Mutations in a minibinder against AGR293Cp

The target was AGR293Cp from Saccharomycetaceae.

Target sequence: MKNTECFVQRTGQRTRLPPLLRTGRSPMLQYNSNSKQLSLDDDVSADEYKASALEANVRQINRLTQALVAESNPNFTPQPTQEATNMIKKMFEAAMQHLQKQRPQDALRGVDLALDMRSKARHPWEAFAFQLQELQMMLRNKTDLELATGRLMDALQDLEMLQGCGMIVADVFVRTADVLLKMSRYEEAKAAAERGLSLEPDHMKLKALHLESVRKLADYNGDI

Starting binder sequence: SEKDKKINKKLVKVLIKYVEFKIESVEEQIKQVESKERKKHLKSIVKRFKNILKLLKEGEPNDELIKKVLEDLVEAKTDLLQ

Backbone model:
């Protein structure tokens, strides 16, 4: 099962209803005191997107507790390692220098290498608060490079990963709506613009993207 | 057991720092949001993290505390993404 399962479900299924959701009680969390692990007792959530986010967060917390239980150093301090931070920063900066030389494809490959190194170098206790900001910054630059090199599907996937990392801000929805319009996915573009407008109702770019999405959708359906 | 008590104390120390980082991160998000409704939502999430932090700092580091904190933390994190 892939770590991006929650994100992928949002990417292709934002307007879809789950086929068969059972109504019932809220998901029940169980705790194992020997392993310090949480588990979901039943899959009874009425909102599949919330259930997927809950599963992802349970996995993240379980990775944290597993790593802490396994840590044998009695003087352990749960700090981000400066070595990992410096290495990731150096690799990312080197990648972005290719963009300054007007080589966006090389920059993109360099950012991908930096992201891969980050995934191997960051411990779980570093990952949630510190890793989110670092990851958000790297993915935001990656999506700009993907757009500049015409990689629309990759950009969309990474924009939805940004949302899954908690970057629920207007700028992400601006880019998401724009990408979806370029892919002729007009209903989804309209929905993305509307979600961004729920955050910032007076955002001029989102208003323009929403209007364009509505017009393109009407034209596609033969209404105009 | 004595080993289990040492693990729980270590977990509480790490969870305190983790929750402190999370509070700081969400408070920074609040500064960037213009929507009053979104700010209210994020402020409610910060309050939930601060309550978790209080439990961690004041509670006995036993499994009852760890269970409560982990459950509350997962739920607050999940609601943050909404």

All structures and outcomes described here came from computed predictions, not from measurements.

The first candidate, S25N/S35N, left predicted affinity essentially unchanged. Binder Asn25 gained a hydrogen bond to target Gln133, but Asn35 only grazed target Leu199, against which the serine had packed. The gain and loss may have cancelled. The starting design remained the parent sequence, the one on which further mutations were made.

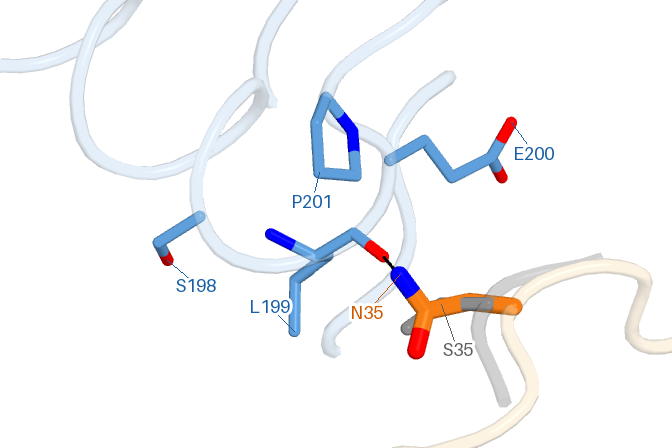
S35N, with the old side chain in gray, the new one in orange and target Ser198, Leu199, Glu200 and Pro201 in blue. In every panel, a dashed line is a polar contact in that particular model; the discussion ignores those that don't recur across predictions.

The predicted effect of I66V/E71R/L73I/L81G was neutral, and it was not kept. Binder Val66 and Arg71 preserved packing against target Tyr31 and Leu29, respectively. Binder Ile73 nearly lost touch with target Ile61, Gly81 gave up the packing against target Gly164, and the binder shifted. The contacts did not explain why these losses were tolerated.

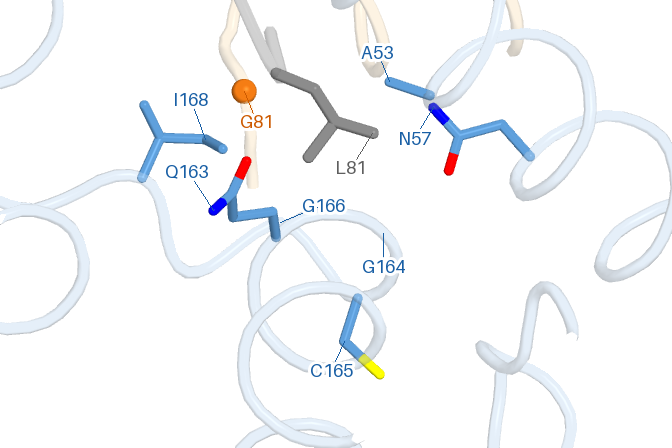
L81G near target Ala53, Asn57, Gly164, Gly166 and Ile168.

K22R/S35I/D63N/L81V was predicted to bind about as well as the parent sequence, which stayed in place. Binder Asn63 traded a salt bridge with target Lys36 for a hydrogen bond and lost contact with target Tyr31, suggesting that its charge was dispensable here. Binder Val81 still packed against target Gly164, Ile35 moved to target Ser198, and Arg22 stayed peripheral.

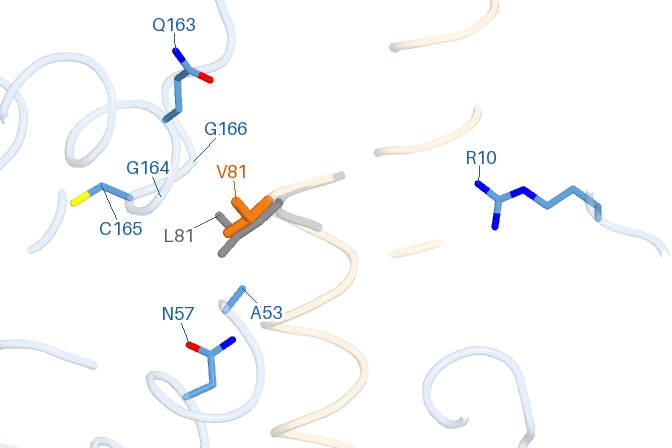
L81V near target Ala53, Asn57 and Gln163 to Gly166.

With L11Q/L15F/I66D/E71D, predicted affinity fell sharply, and the candidate was discarded. Binder Leu11 had packed against target Lys36, Thr65 and Leu68, whereas glutamine made only glancing contacts. Binder Asp66 formed a salt bridge with target Lys36 while binder Asp4 lost its own. Placing polar groups at two hydrophobic positions may have outweighed the new packing of binder Phe15 against target Leu64 and Leu68.

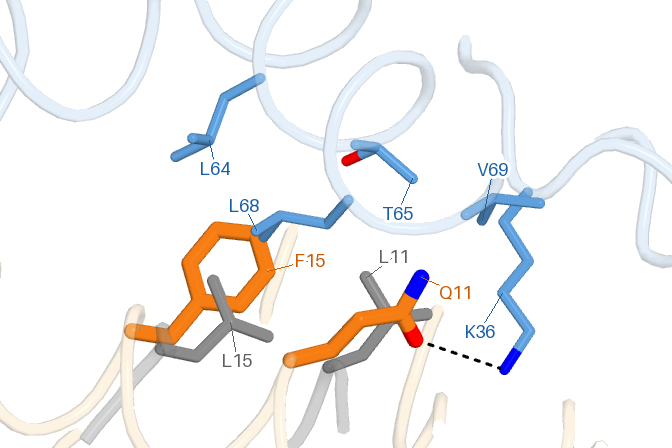
L11Q/L15F with target Lys36, Leu64, Thr65, Leu68 and Val69.

Y18L/Q82L was predicted to bind better and became the parent sequence. Binder Tyr18 had rested only on target Phe128, but leucine also reached Leu64, Pro78, Trp125 and Ala129, so a compact aliphatic side chain appeared to suit this nonpolar patch. At the binder's C-terminus, Leu82 packed against target Tyr49 and Lys50, where glutamine had been largely unengaged, and the Leu81 backbone gained a hydrogen bond to target Arg195. Either mutation, or both, could have supplied the benefit.

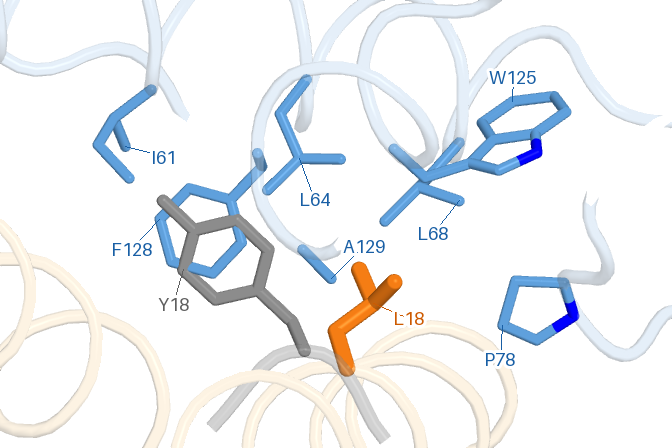
Y18L among target Leu64, Pro78, Trp125, Phe128 and Ala129.

K10D/L11A/D63T/L73F had a strongly negative predicted effect and was rejected. No reliable binding geometry emerged, so only the old contacts could be interpreted. Binder Lys10 had hydrogen-bonded to the backbone of target Leu68, Val69 and Glu71, a donor role that aspartate cannot fill. Alanine probably removed much of the packing at binder position 11, and Thr63 could not have kept the salt bridge to target Lys36.

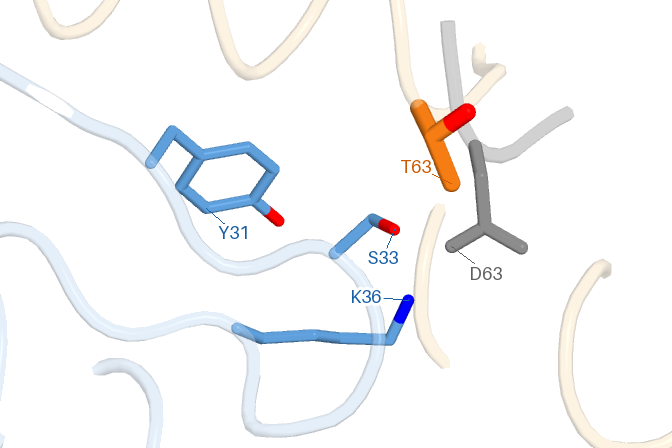
D63T with target Tyr31, Ser33 and Lys36.

Predicted affinity fell steeply for F21L/D63A/K67Y/V74E, which could not be placed on the target with confidence and was dropped. Binder Val74 had lain against target Asn57, Val58 and Ile61, where burying a carboxylate would plausibly be costly. Binder Ala63 also lacked the polar group that had engaged target Tyr31 and Lys36, so the loss could not be assigned to one mutation.

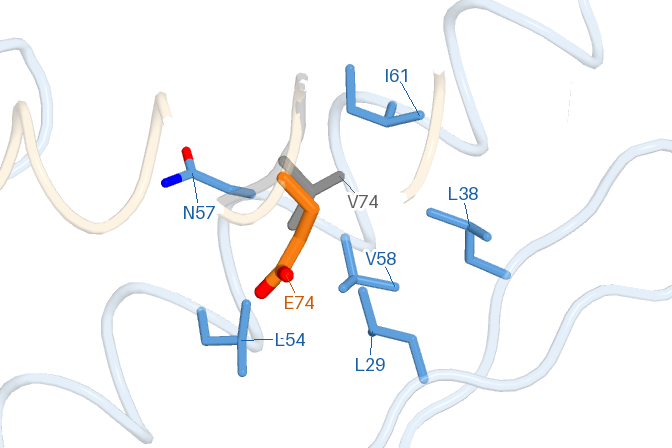
V74E, with the variant laid onto the earlier design's pose, near target Leu38, Asn57, Val58 and Ile61.

V74F/D79E made no appreciable difference to predicted affinity and was not carried forward. Binder Phe74 retained target Asn57 and Val58 and extended to Pro27, Leu29 and Leu54, indicating room for a larger hydrophobic group. However, binder Glu79 did not maintain the aspartate's salt bridge to target Lys50, and binder Asp4 lost its bridge to target Lys36, perhaps offsetting the added packing.

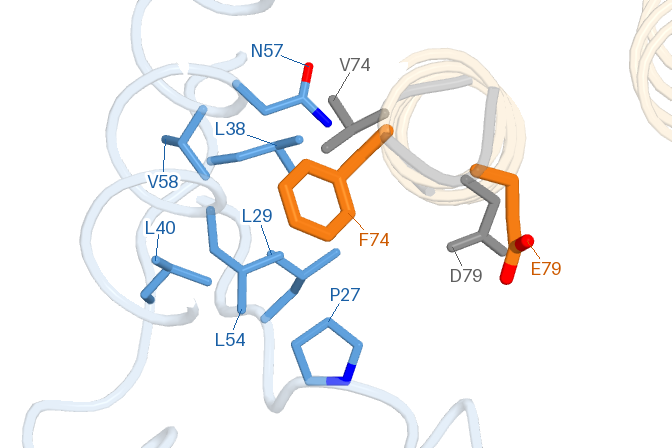
V74F/D79E with target Pro27, Leu29, Leu54, Asn57 and Val58.

The candidate K17R/V74N was predicted to bind far worse and was set aside. The binder shifted, with Asn74 leaving the valine's site to hydrogen-bond to the backbone of target Leu29. Binder Arg17 lost the packing against target Pro78, and binder Lys10 lost its hydrogen bonds to the target backbone. Together with the glutamate and phenylalanine candidates, this suggested that position 74 needed a nonpolar side chain, although it was never mutated alone.

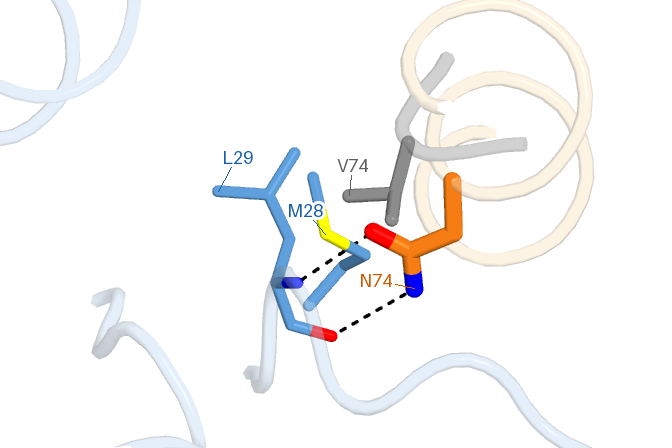
V74N, with the old binder laid onto the new pose, beside target Met28 and Leu29.

For N8W/L11Y/R38M/L70H, the predicted effect was markedly negative, and the parent sequence was retained. Binder Tyr11 and His70 both hydrogen-bonded to target Thr65, but no longer packed against target Lys36 and Tyr31, respectively. Binder Trp8 replaced a hydrogen bond to target Lys36 with packing, while Met38 preserved the arginine's contacts. The new polar bonds seemed a poor exchange for two leucines on a largely hydrophobic surface.

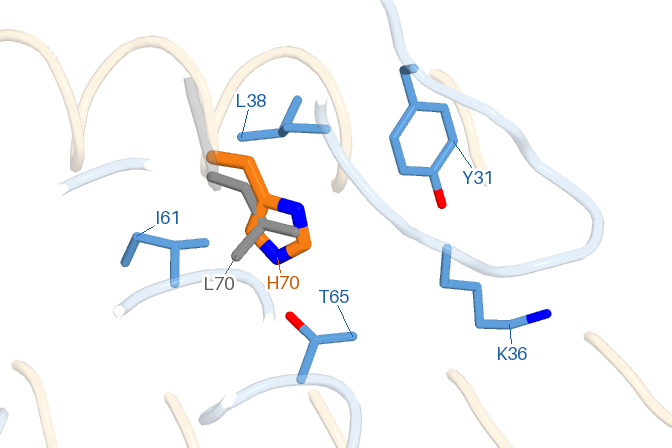
L70H with target Tyr31, Lys36, Leu38, Ile61 and Thr65.

D63F/K67V brought a large fall in predicted affinity and was not adopted. Binder Phe63 packed against target Tyr31 and Leu38 but made none of the aspartate's polar bonds, and Val67 contacted target Leu29 in place of Tyr31. The binder moved, losing hydrogen bonds from its Asn8 and Lys10. Since asparagine had been tolerated, position 63 probably favored a small polar partner for target Lys36.

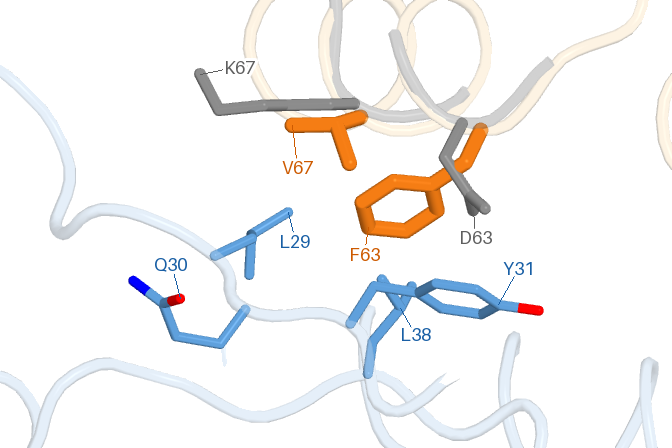
D63F/K67V, with the old binder laid onto the new pose, near target Leu29, Gln30, Tyr31 and Leu38.

Predicted affinity rose with F21M/S25L/E34K/E75L, which became the new parent sequence. The flexible binder Met21 packed against target Ala129 as well as Phe130, and Leu75 settled against target Leu29, which glutamate had only brushed. Binder Lys34 lay marginally in reach of target Glu200, offering an opposite charge, whereas Leu25 made no stable contact. Added nonpolar contact and a better charge match may both have contributed.

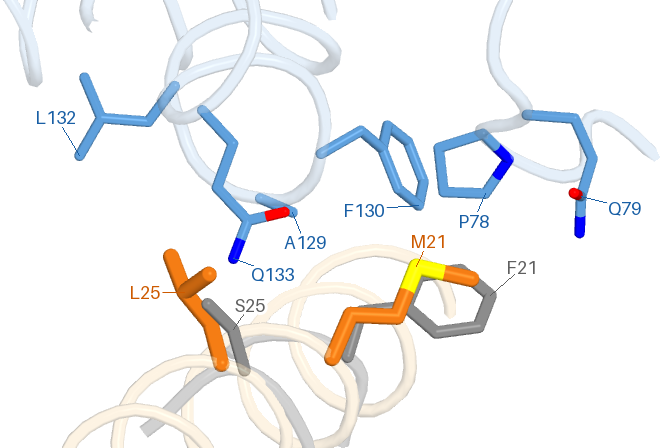
F21M/S25L with target Pro78, Gln79, Ala129, Phe130, Leu132 and Gln133.

D4Q/L18M/S35M/R38Y was predicted to bind worse and was not kept. Binder Met18 held on to target Pro78 and Trp125 but lost Leu64, Phe128 and Phe130. Binder Gln4 reduced the salt bridge with target Lys36 to a hydrogen bond, and binder Met35 and Tyr38 both lost contact with target Leu199. Any of these changes could have accounted for the decline.

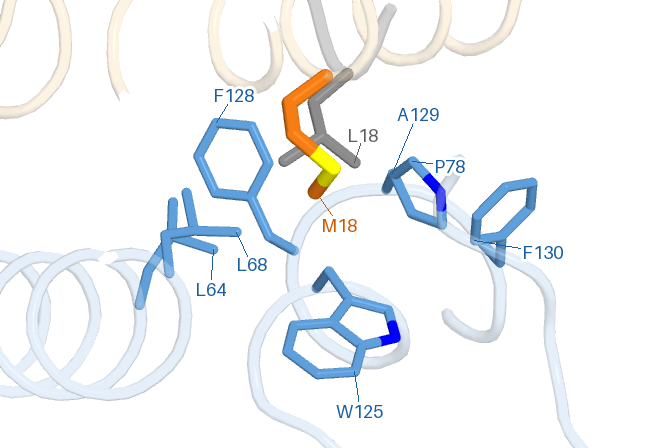
L18M among target Leu64, Pro78, Trp125, Phe128 and Phe130.

The predicted effect of D4Y/R38F was negative, leaving the parent sequence as it was. Binder Tyr4 hydrogen-bonded to target Asn34 instead of pairing with target Lys36. Binder Phe38 packed against target Ile168 and Leu199 as arginine had. The lost salt bridge was a plausible cause, though removal of the arginine's charge could not be excluded.

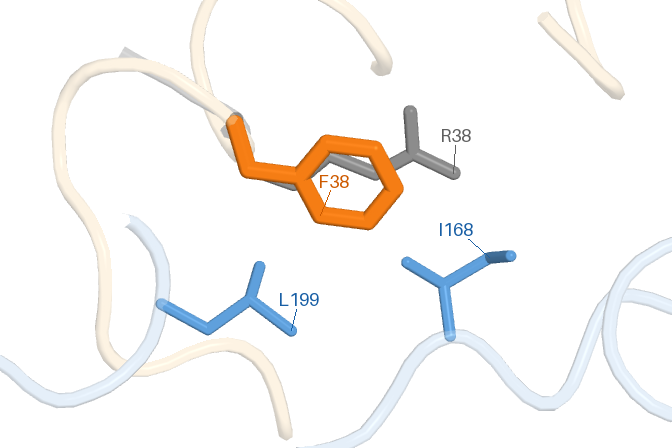
R38F beside target Ile168 and Leu199.

With K3E/K10R, predicted affinity held level, and the mutations were not retained. Binder position 3 had no lasting target contact before or after. Binder Arg10 packed against target Pro74 in place of the lysine's hydrogen bonds to the target backbone, suggesting that those bonds were replaceable, at least when a long basic side chain remained.

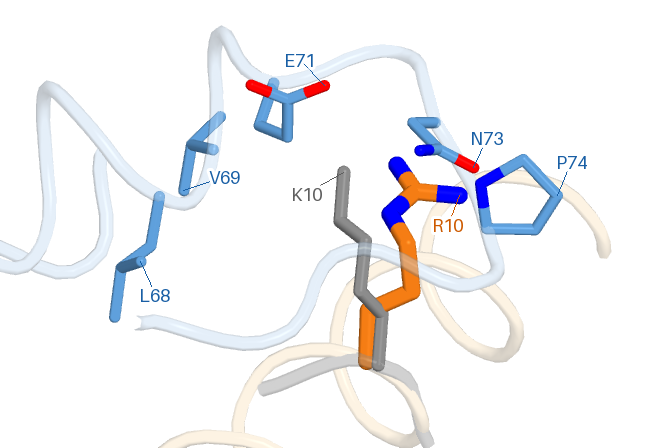
K10R with target Leu68, Val69, Glu71, Asn73 and Pro74.

The best design overall combined Y18L/Q82L with F21M/S25L/E34K/E75L. It was predicted to bind better than the starting design, and its interface was modelled with confidence.

Final binder sequence: SEKDKKINKKLVKVLIKLVEMKIELVEEQIKQVKSKERKKHLKSIVKRFKNILKLLKEGEPNDELIKKVLEDLVLAKTDLLL

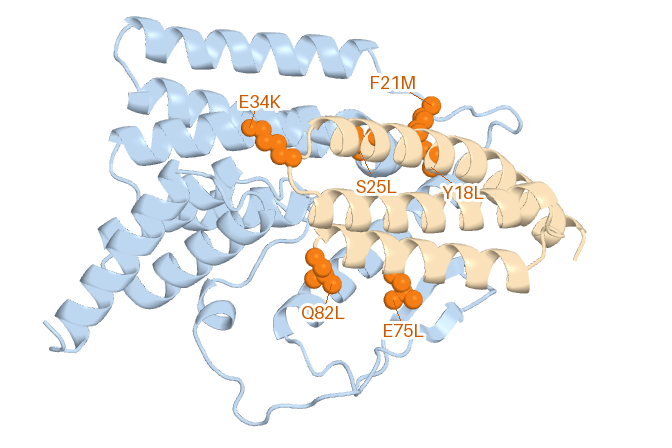
The whole final complex, with the target in pale blue, the binder in pale orange and side chains that differ from the start as orange spheres.

The predictions favored a binder with hydrophobic faces on its first and third helices, although every preference was inferred from combined mutations. On the first helix, Leu11, Val14, Leu18 and Met21 covered the target surface around Leu68, Pro78, Trp125 and Phe130. On the third helix and its tail, Leu70, Val74, Leu75 and Leu82 covered target Leu38, Ile61, Leu29 and Tyr49. Target Lys36 was best served by small acidic or polar partners at binder positions 4, 8 and 63, and long basic side chains suited positions 10 and 38. The changes to avoid, by these predictions, were polar residues at binder positions 11, 70 and 74, alanine at 11, nonpolar residues at 63, and loss of Asp4 together with an aromatic residue at 38.